# A minibinder against ribonuclease H

The starting design was a helical minibinder of 66 residues, set against a face of ribonuclease H from Pseudomonadota that combines strand and helix. All structures and binding outcomes described here were computed rather than measured.

Target sequence: MQNFLVIYCDGACSGNPGPGGWGAVLIWGDSIKEISGYENTSTNNRMELTAAIEALKQVSRPVKIKIYTDSTYVMRGITDWISTWKRNKWNGGKIKNVDLWQKLDDISQKFIIEWNWVRGHSGDKYNEIADKLARQAIETNYKK

Starting binder sequence: ERPLSRAGFERLAAFARRDPAVSRRLRRFRRAVLDLTPLAVYQYIRRSVPLSDEERAALRRVYASL

Here is the predicted structure of the unmutated complex.
């Protein structure tokens, strides 16, 4: 029996800024839950952050979480930069996406999380599913 | 991925000792989470406690020894 939750999350954006999508796959043993969303105007980094936030919002139990992301931005921010940013008031306001970083930090404190990086587009099944969910959210919702 | 021993947990948790809220959360996690790992605790402390550069290096060395 699996005793931890696995999350794969990914974001996509058609332009910078432009139509954005995000996707996540939540795996508990044999159970799989897929979620996604769309924003008319966003950036790739904002969608990567949103994917992680929205996935964590699905978790209601105090379980260990393993999160996989192919975003070096999210990975470096949450595991390395964020403690410094909080201390220096987000670099005097110069840090982009503070709104989402604060949300991610707040929700992350509720859980013990193992953050893992994966190489994007390298054949990892669930990373590819999360990527597809993000891209399909754009395709489904965007009207040129 | 290796299980975290009681001794290993206490060595890592020492870096959060001056922060009662973080310490309390770590103890809750230890009680509630099966198969708690050195990596997960290390990452939690690193993001949650405003450590100096010297403290971060020391924490990394403890983690590497586990």
């Amino acid at each position: 029996m699996q005793n931890f939750l696995v999350i794969y999350c990914d974001g996509a954006c058609s332009g910078n800024p432009g139509p954005g999508g995000w996707g996540a796959v939540l795996i508990w043993g044999d159970s799989i839950k897929e979620i996604s969303g769309y924003e008319n105007t966003s950036t790739n980094n904002r969608m990567e952050l949103t994917a992680a936030i929205e996935a964590l919002k699905q978790v209601s139990r105090p379980v260990k979480i393993k999160i996989y992301t192919d975003s070096t931005y999210v990975m470096r921010g949450i595991t390395d930069w964020i403690s410094t940013w909080k201390r220096n008031k987000w670099n005097g306001g110069k840090i982009k996406n503070v709104d989402l970083w604060q949300k991610l930090d707040d929700i992350s404190q509720k859980f013990i999380i193992e953050w893992n990086w994966v190489r994007g587009h390298s054949g990892d099944k669930y990373n590819e599913i999360a990527d597809k969910l993000a891209r399909q959210a754009i395709e489904t919702n965007y009207k040129k | 991925e290796r299980p975290l021993s009681r001794a290993g947990f206490e060595r890592l948790a020492a870096f959060a000792r001056r922060d009662p809220a973080v310490s309390r959360r770590l103890r809750r996690f230890r009680r509630a989470v099966l198969d708690l790992t050195p990596l997960a605790v290390y990452q939690y402390i690193r993001r949650s406690v405003p450590l100096s550069d010297e403290e971060r290096a020391a924490l990394r060395r403890v983690y590497a020894s586990l």

The binder's second helix and the loop after it lay over the strand that carries target Ile112, with binder Phe29, Val33 and Leu36 against that side chain. The third helix added Ala40 and Tyr44 to the same patch, while its Gln43, Arg46 and Arg47 hydrogen-bonded to the target's backbone. From the fourth helix, Arg56 reached target Thr84. Each variant was compared with the template, meaning the best design up to that point.

## The strand face and the binder's margins

The variant combining A40Y and V41K was predicted to bind far worse than the template. Binder Ala40, in the third helix, had rested against target Ile112, which neighboring Val41 only grazed. The variant could not be placed on the target with confidence, so its contacts were unknown. A tyrosine ring may not have fitted where a methyl group had been, and lysine brought charge toward a nonpolar patch, but the two effects could not be separated.

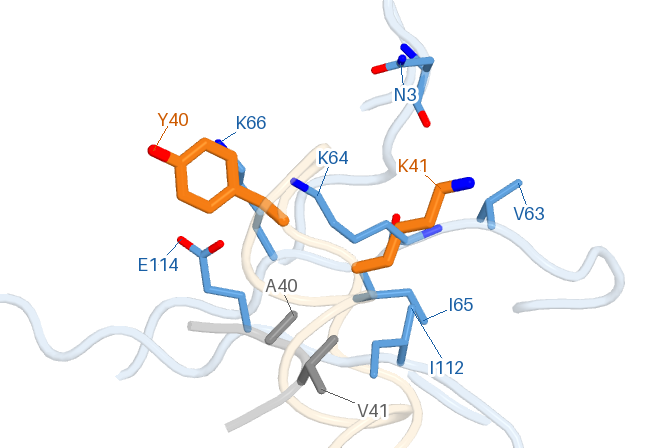
A40Y and V41K laid onto the earlier design's pose near target Lys64, Ile112 and Glu114, with old side chains in gray, new ones in orange and target residues in blue. Throughout, dashed lines are the polar contacts of just the one model drawn; the text goes by what most predictions agree on, which may be fewer bonds.

After E1W and A32W, the binder was expected to bind more loosely. Its terminal Glu1 had been close to the like charge of target Glu114, and Ala32, in the second helix, had just brushed target Pro62. Removing a repulsion should help in principle, yet no reliable pose emerged. One or both tryptophans may have been too bulky for these edges of the interface.

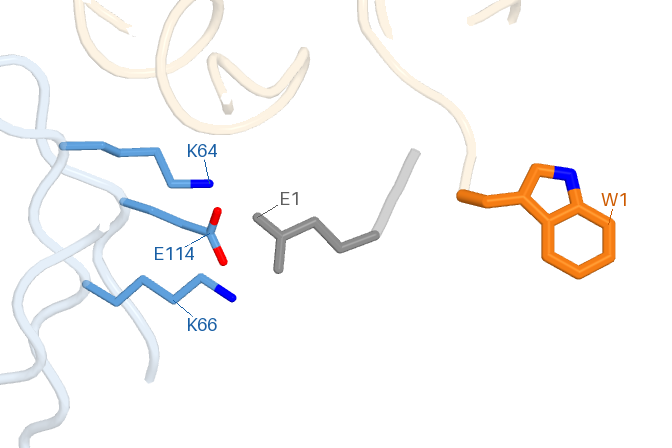
E1W laid onto the earlier design's pose, with target Lys64, Lys66 and Glu114.

With D53E present, the binder's predicted hold stayed about the same. The substitution lengthened an acidic side chain in the fourth helix, and neither form kept a steady contact with the target. Nearby, binder Arg56 picked up a salt bridge to target Asp80 and a hydrogen bond to its backbone, without evident benefit. The template kept its aspartate.

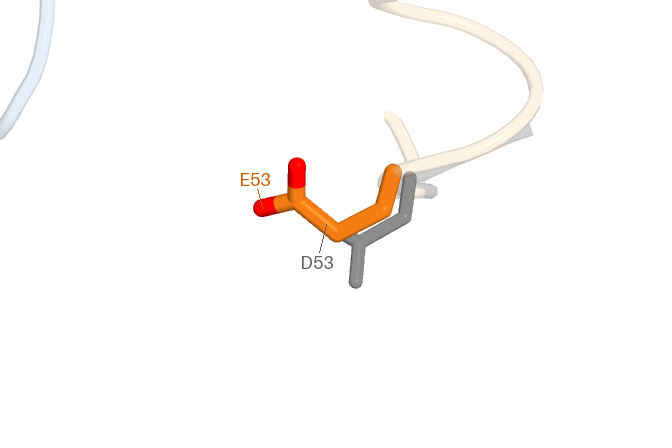
D53E, with no target residue close enough to be drawn.

Together, E1I and L36A probably left the binder attached less tightly in the model. The repulsion between binder Glu1 and target Glu114 was again removed, but so was most of the loop side chain, Leu36, that had leaned on target Ile112. The resulting pose was uncertain. Lost hydrophobic cover was a plausible cause, although both unfavorable variants had also replaced Glu1, which could not be cleared of a role.

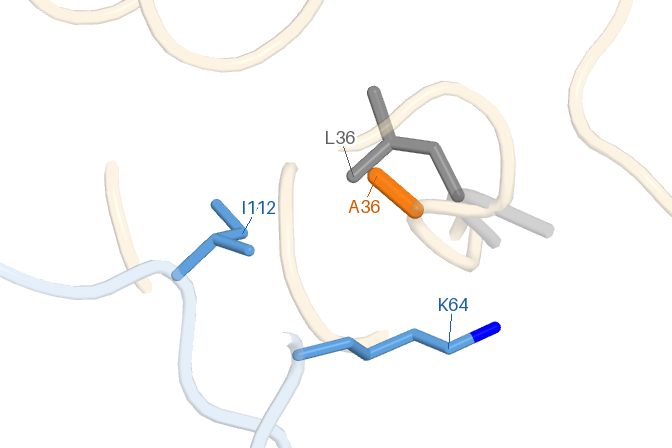
L36A beside target Lys64 and Ile112.

The Y42F variant was judged equivalent to the template in predicted binding. Binder Tyr42 lay in the third helix but had no lasting contact with the target, and phenylalanine had none either, so the hydroxyl appeared dispensable. The salt bridge from binder Arg56 to target Asp80 showed up again, and the substitution was not retained.

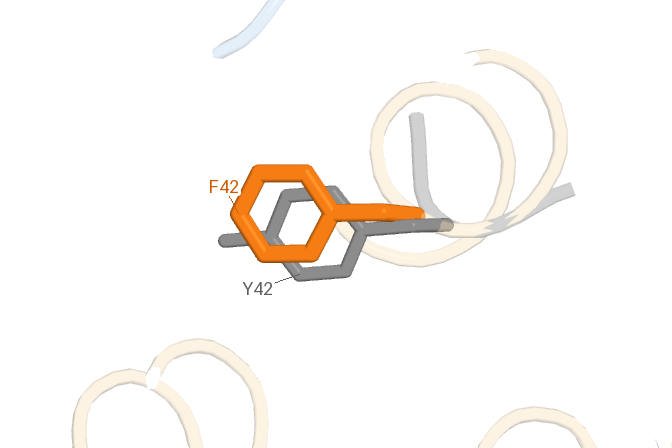
Y42F, with no target residue near enough to appear.

After R25E and F29L, both in the second helix, modelled binding was much looser. Binder Phe29 had spread its ring across target Lys110, Phe111 and Ile112, whereas Arg25 had only skimmed target Gln109. No dependable arrangement of the complex was found. Leucine offers less flat surface than phenylalanine and may have covered the patch poorly, but the accompanying charge reversal could also have contributed.

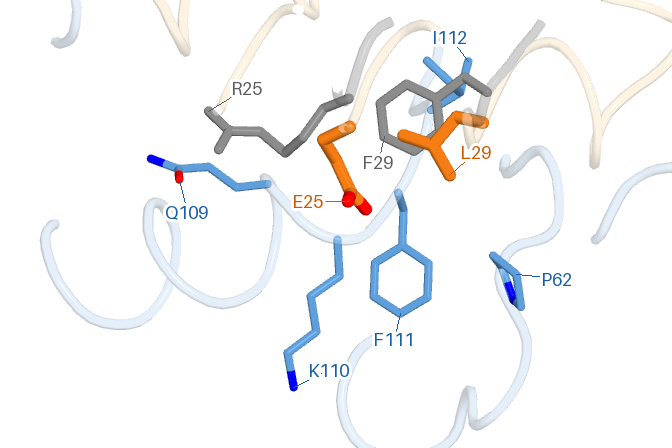
F29L and R25E near target Gln109, Lys110, Phe111 and Ile112.

## Along the target helix at Thr79 and Asp80

With R56K in place, the binder's hold was predicted to tighten. Binder Arg56 had hydrogen-bonded to target Thr84. Lysine kept that bond and added a salt bridge to target Asp80, along with hydrogen bonds to the Asp80 backbone and to Ser83. Elsewhere, binder Arg47 gained a hydrogen bond to target Ser108, and binder Pro50 settled against target Lys86.

Arginine had reached Asp80 in earlier variants to no advantage, so the salt bridge alone was an unlikely explanation. The compact ammonium group may have fitted better among these clustered oxygen atoms. This variant became the template.

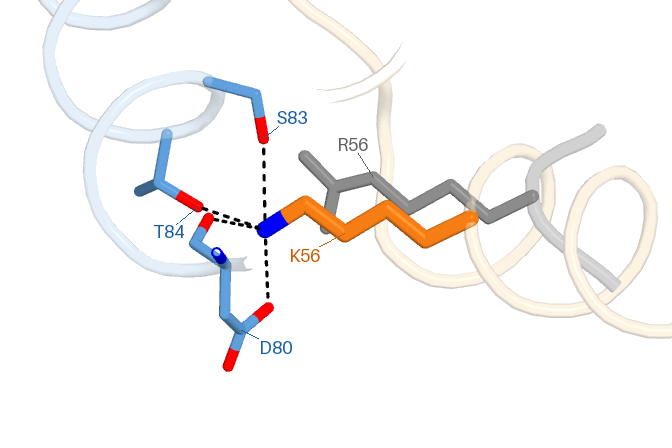
R56K with target Asp80, Ser83 and Thr84.

On the new template, Y42F probably left the binder attached just as tightly, according to the prediction. Neither ring engaged the target steadily, as before, and Tyr42 stayed.

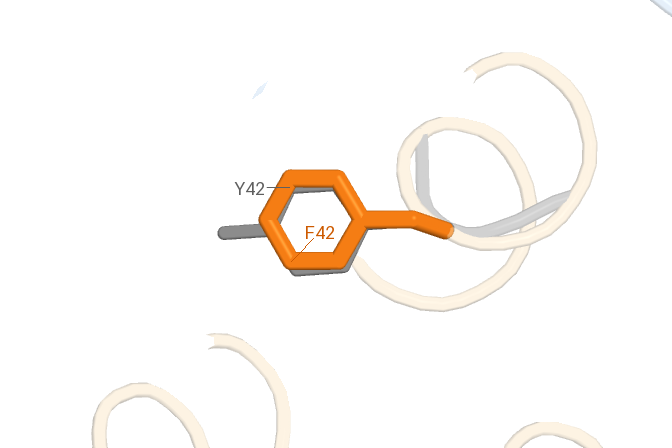
Y42F, with no target residue within drawing distance.

The variant carrying L4I and R46A was predicted to bind far better. Position 4, in the binder's opening loop, stayed clear of the target as either leucine or isoleucine. Binder Arg46, in the third helix, had lain against target Thr79, hydrogen-bonded to its backbone and formed a salt bridge with target Asp80. Alanine kept only the packing with Thr79, and binder Lys56 also lost its bond to target Ser83.

The contacts therefore did not explain the gain. Alanine favors helix, and removing arginine may have eased competition with Lys56 for Asp80, but an indirect effect of Ile4 was also possible. Both substitutions were carried forward.

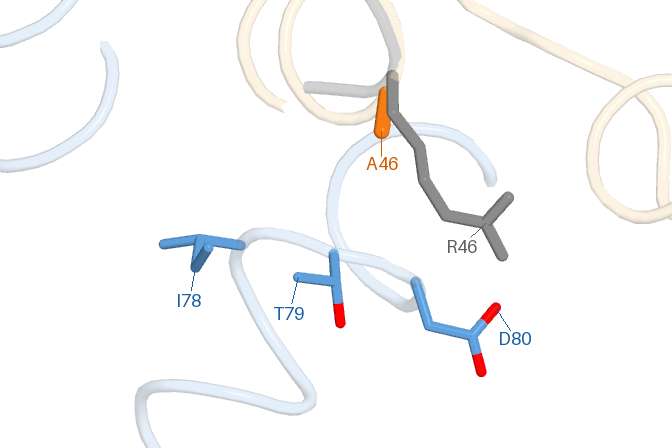
R46A beside target Ile78, Thr79 and Asp80.

## The strand edge and the patch around Ile112

After Q43W, the binder was expected to bind much more loosely. Binder Gln43, in the third helix, had both rested on target Trp115 and hydrogen-bonded to its backbone, and with tryptophan the complex had no trustworthy pose. A slim amide is well suited to pairing with exposed strand backbone. The rigid indole likely could not reproduce that geometry and may have crowded the site.

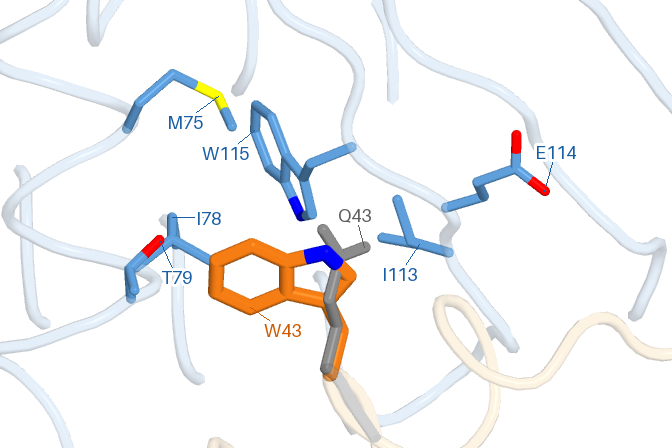
Q43W among target Met75, Ile78, Thr79, Glu114 and Trp115.

With F29I and D35S present, the predicted hold loosened. Binder Ile29 still touched target Ile112 but no longer reached Lys110 or Phe111. In the following loop, Ser35 preserved the bond that Asp35 had made to target Lys64, as might be expected of a main-chain interaction. Binder Leu34 and Tyr44 lost their packing with target Asn3 and Gln109, respectively, and binder Arg47 lost a hydrogen bond to target Ser108. The smaller footprint at position 29 seemed the likelier cause, though the serine was not tested separately.

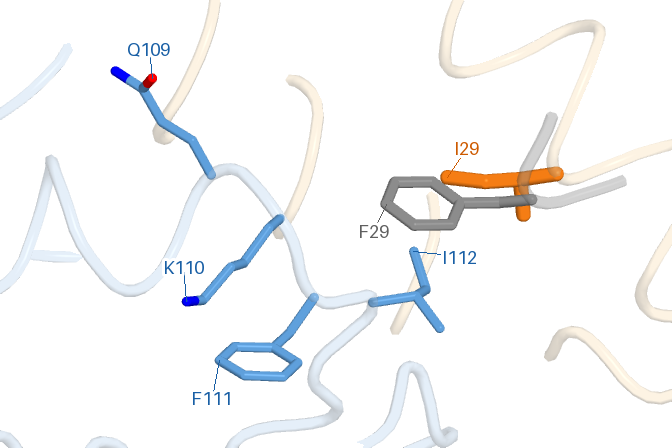
F29I with target Gln109, Lys110, Phe111 and Ile112.

By itself, F29D probably left the binder far less tightly bound in the model. Aspartate kept none of the ring's contacts with target Lys110, Phe111 and Ile112. Binder Val33 also came away from target Lys64 and Ile112, and Leu34 from target Asn3, while a new contact between binder Ala40 and target Glu114 did not compensate. This variant isolated position 29, and together with the leucine and isoleucine variants it suggested that a broad aromatic surface helped seat this whole end of the binder.

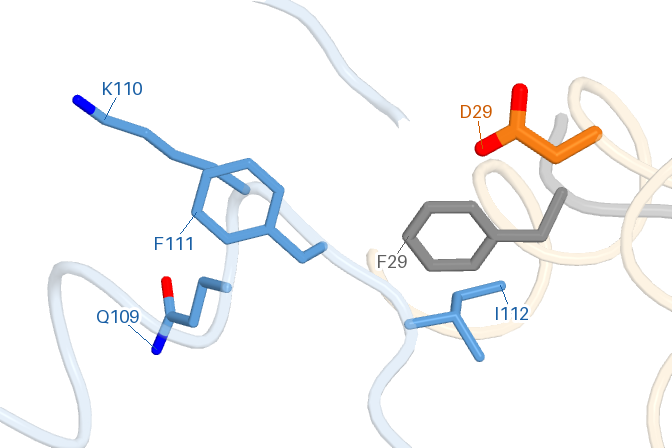
F29D with target Gln109, Lys110, Phe111 and Ile112.

## Around target Lys86 and Arg87

The variant pairing Y42F with R60P was judged better in predicted binding. Binder Tyr42 and Arg60 had made only glancing contact with target Thr79 and Asp80, respectively, and neither replacement held a steady contact. The gains lay elsewhere: binder Asp53 formed a salt bridge with target Arg87, Lys56 nestled against target Asp80, and Arg47 against target Ile78.

Proline disturbs a helix, so it may have reshaped the fourth helix and shifted the residues before it. The earlier neutrality of Y42F pointed the same way, but R60P was never tried alone. Both substitutions entered the template.

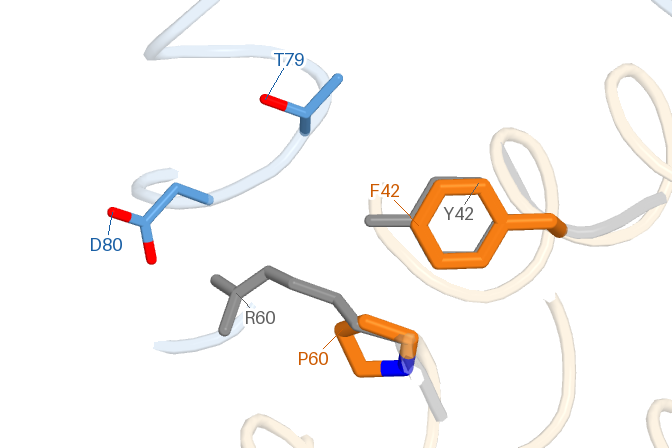
R60P and Y42F with target Thr79 and Asp80.

After P50D and D53N, computed binding was much looser. Binder Pro50, in the loop before the fourth helix, had sat against target Lys86 and Arg87. Aspartate kept the Arg87 contact and added a salt bridge there, but left Lys86. Neutral Asn53 gave up its predecessor's salt bridge and scarcely reached Arg87. Packing was also lost between binder Thr37, Leu51 and Lys56 and their respective target partners, Glu114, Ser83 and Asp80. The ion pair had in effect moved, perhaps at the cost of a loop shape that proline had maintained.

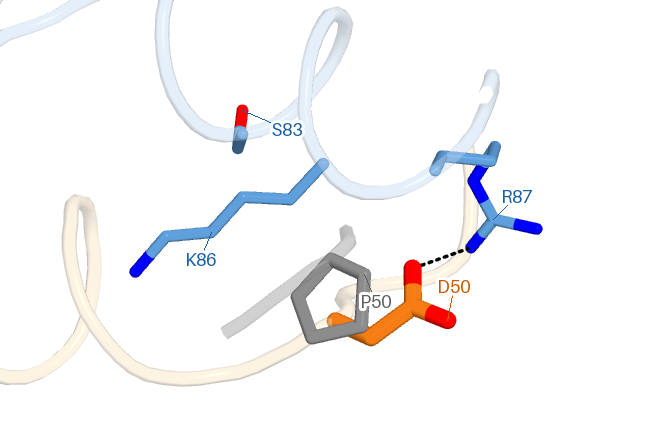
P50D near target Ser83, Lys86 and Arg87.

## The loops and the middle of the interface

With D35W and L51N present, the binder's hold was predicted to loosen greatly. These substitutions altered the loops on either side of the third helix. Binder Asp35 had hydrogen-bonded to target Asn3 and, through the main chain, to Lys64. Binder Leu51 had rested on target Ser83, with a backbone bond to Arg87. The variant gave no convincing pose. Added bulk at one site or lost nonpolar surface at the other could have been responsible.

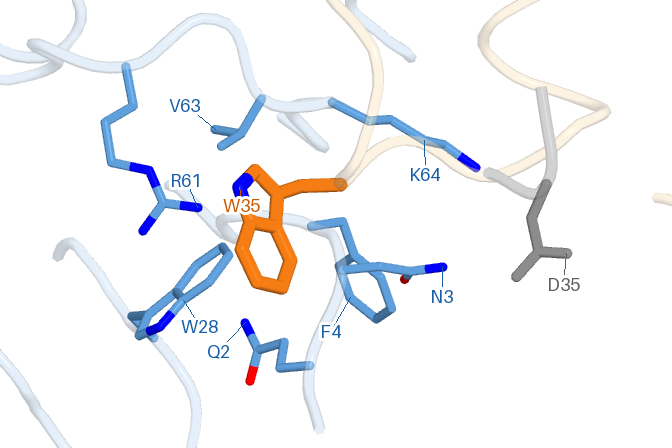
D35W laid onto the earlier design's pose, near target Asn3, Phe4, Trp28 and Lys64.

R47F probably left the binder less tightly attached, as modelled. Binder Arg47, in the third helix, had lain along target Ile78 and hydrogen-bonded to the backbone of target Ser108 and Phe111. Phenylalanine kept the Ile78 contact and the main-chain bond to target Lys86, and extended the packing to target Ile82, Leu104, Asp105 and Ser108. However, it could not supply the arginine's hydrogen bonds. Binder Arg25 gained a bond to target Gln109, while Thr37 lost packing with target Glu114. Satisfying backbone carbonyls at the end of a target helix apparently mattered more than adding hydrophobic contact.

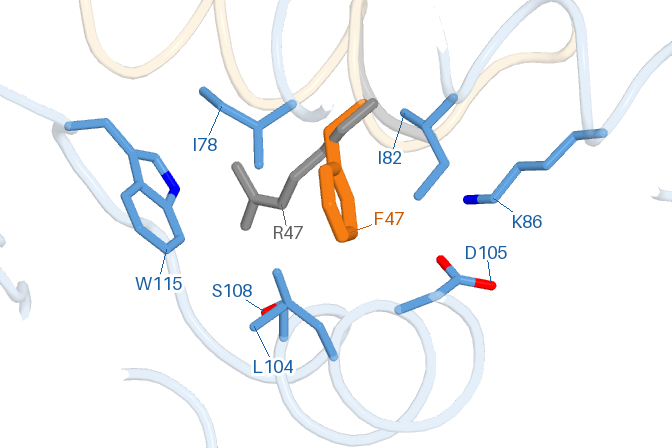
R47F among target Ile78, Ile82, Leu104, Asp105 and Ser108.

## What the target favors

The best design overall carried L4I, Y42F, R46A, R56K and R60P. It was predicted to bind far better than the starting design, and its interface was modelled with confidence.

Final binder sequence: ERPISRAGFERLAAFARRDPAVSRRLRRFRRAVLDLTPLAVFQYIARSVPLSDEEKAALPRVYASL

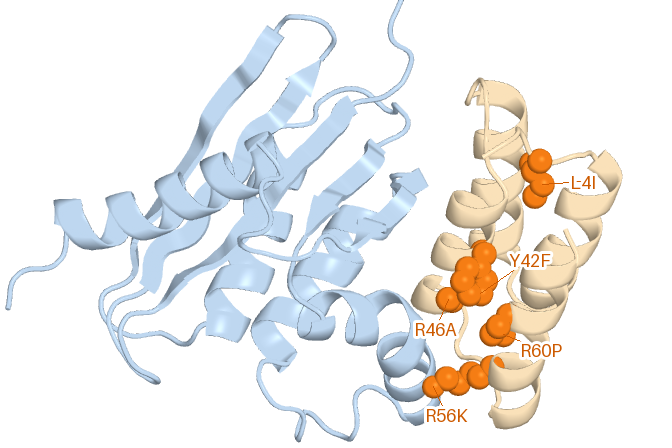
The whole final complex, with the target in pale blue, the binder in pale orange and the side chains that differ from the start as orange spheres.

The predictions favored a nonpolar cover over target Ile112, built from the binder's aromatic Phe29 together with Val33, Leu36, a small Ala40 and Tyr44. Beside it, they favored side chains able to hydrogen-bond to exposed target backbone: glutamine at binder position 43 for Trp115, and arginine at 47 for Ser108 and Phe111. Along the target helix, the preferred arrangement had binder Lys56 at Asp80 and Thr84, Asp53 at Arg87, and Pro50 and Leu51 in the connecting loop. Ile4, Phe42, Ala46 and Pro60 belonged to favorable pairs, so their individual worth remained uncertain.

The predictions argued most directly against an acid at binder position 29 and against aromatic rings at 43 or 47. Paired substitutions also gave reason for caution about bulk at 32, 35 and 40, and about trimming Leu36. Extra contacts were no guarantee of better predicted binding, particularly when they came at the expense of hydrogen bonds to the target's backbone.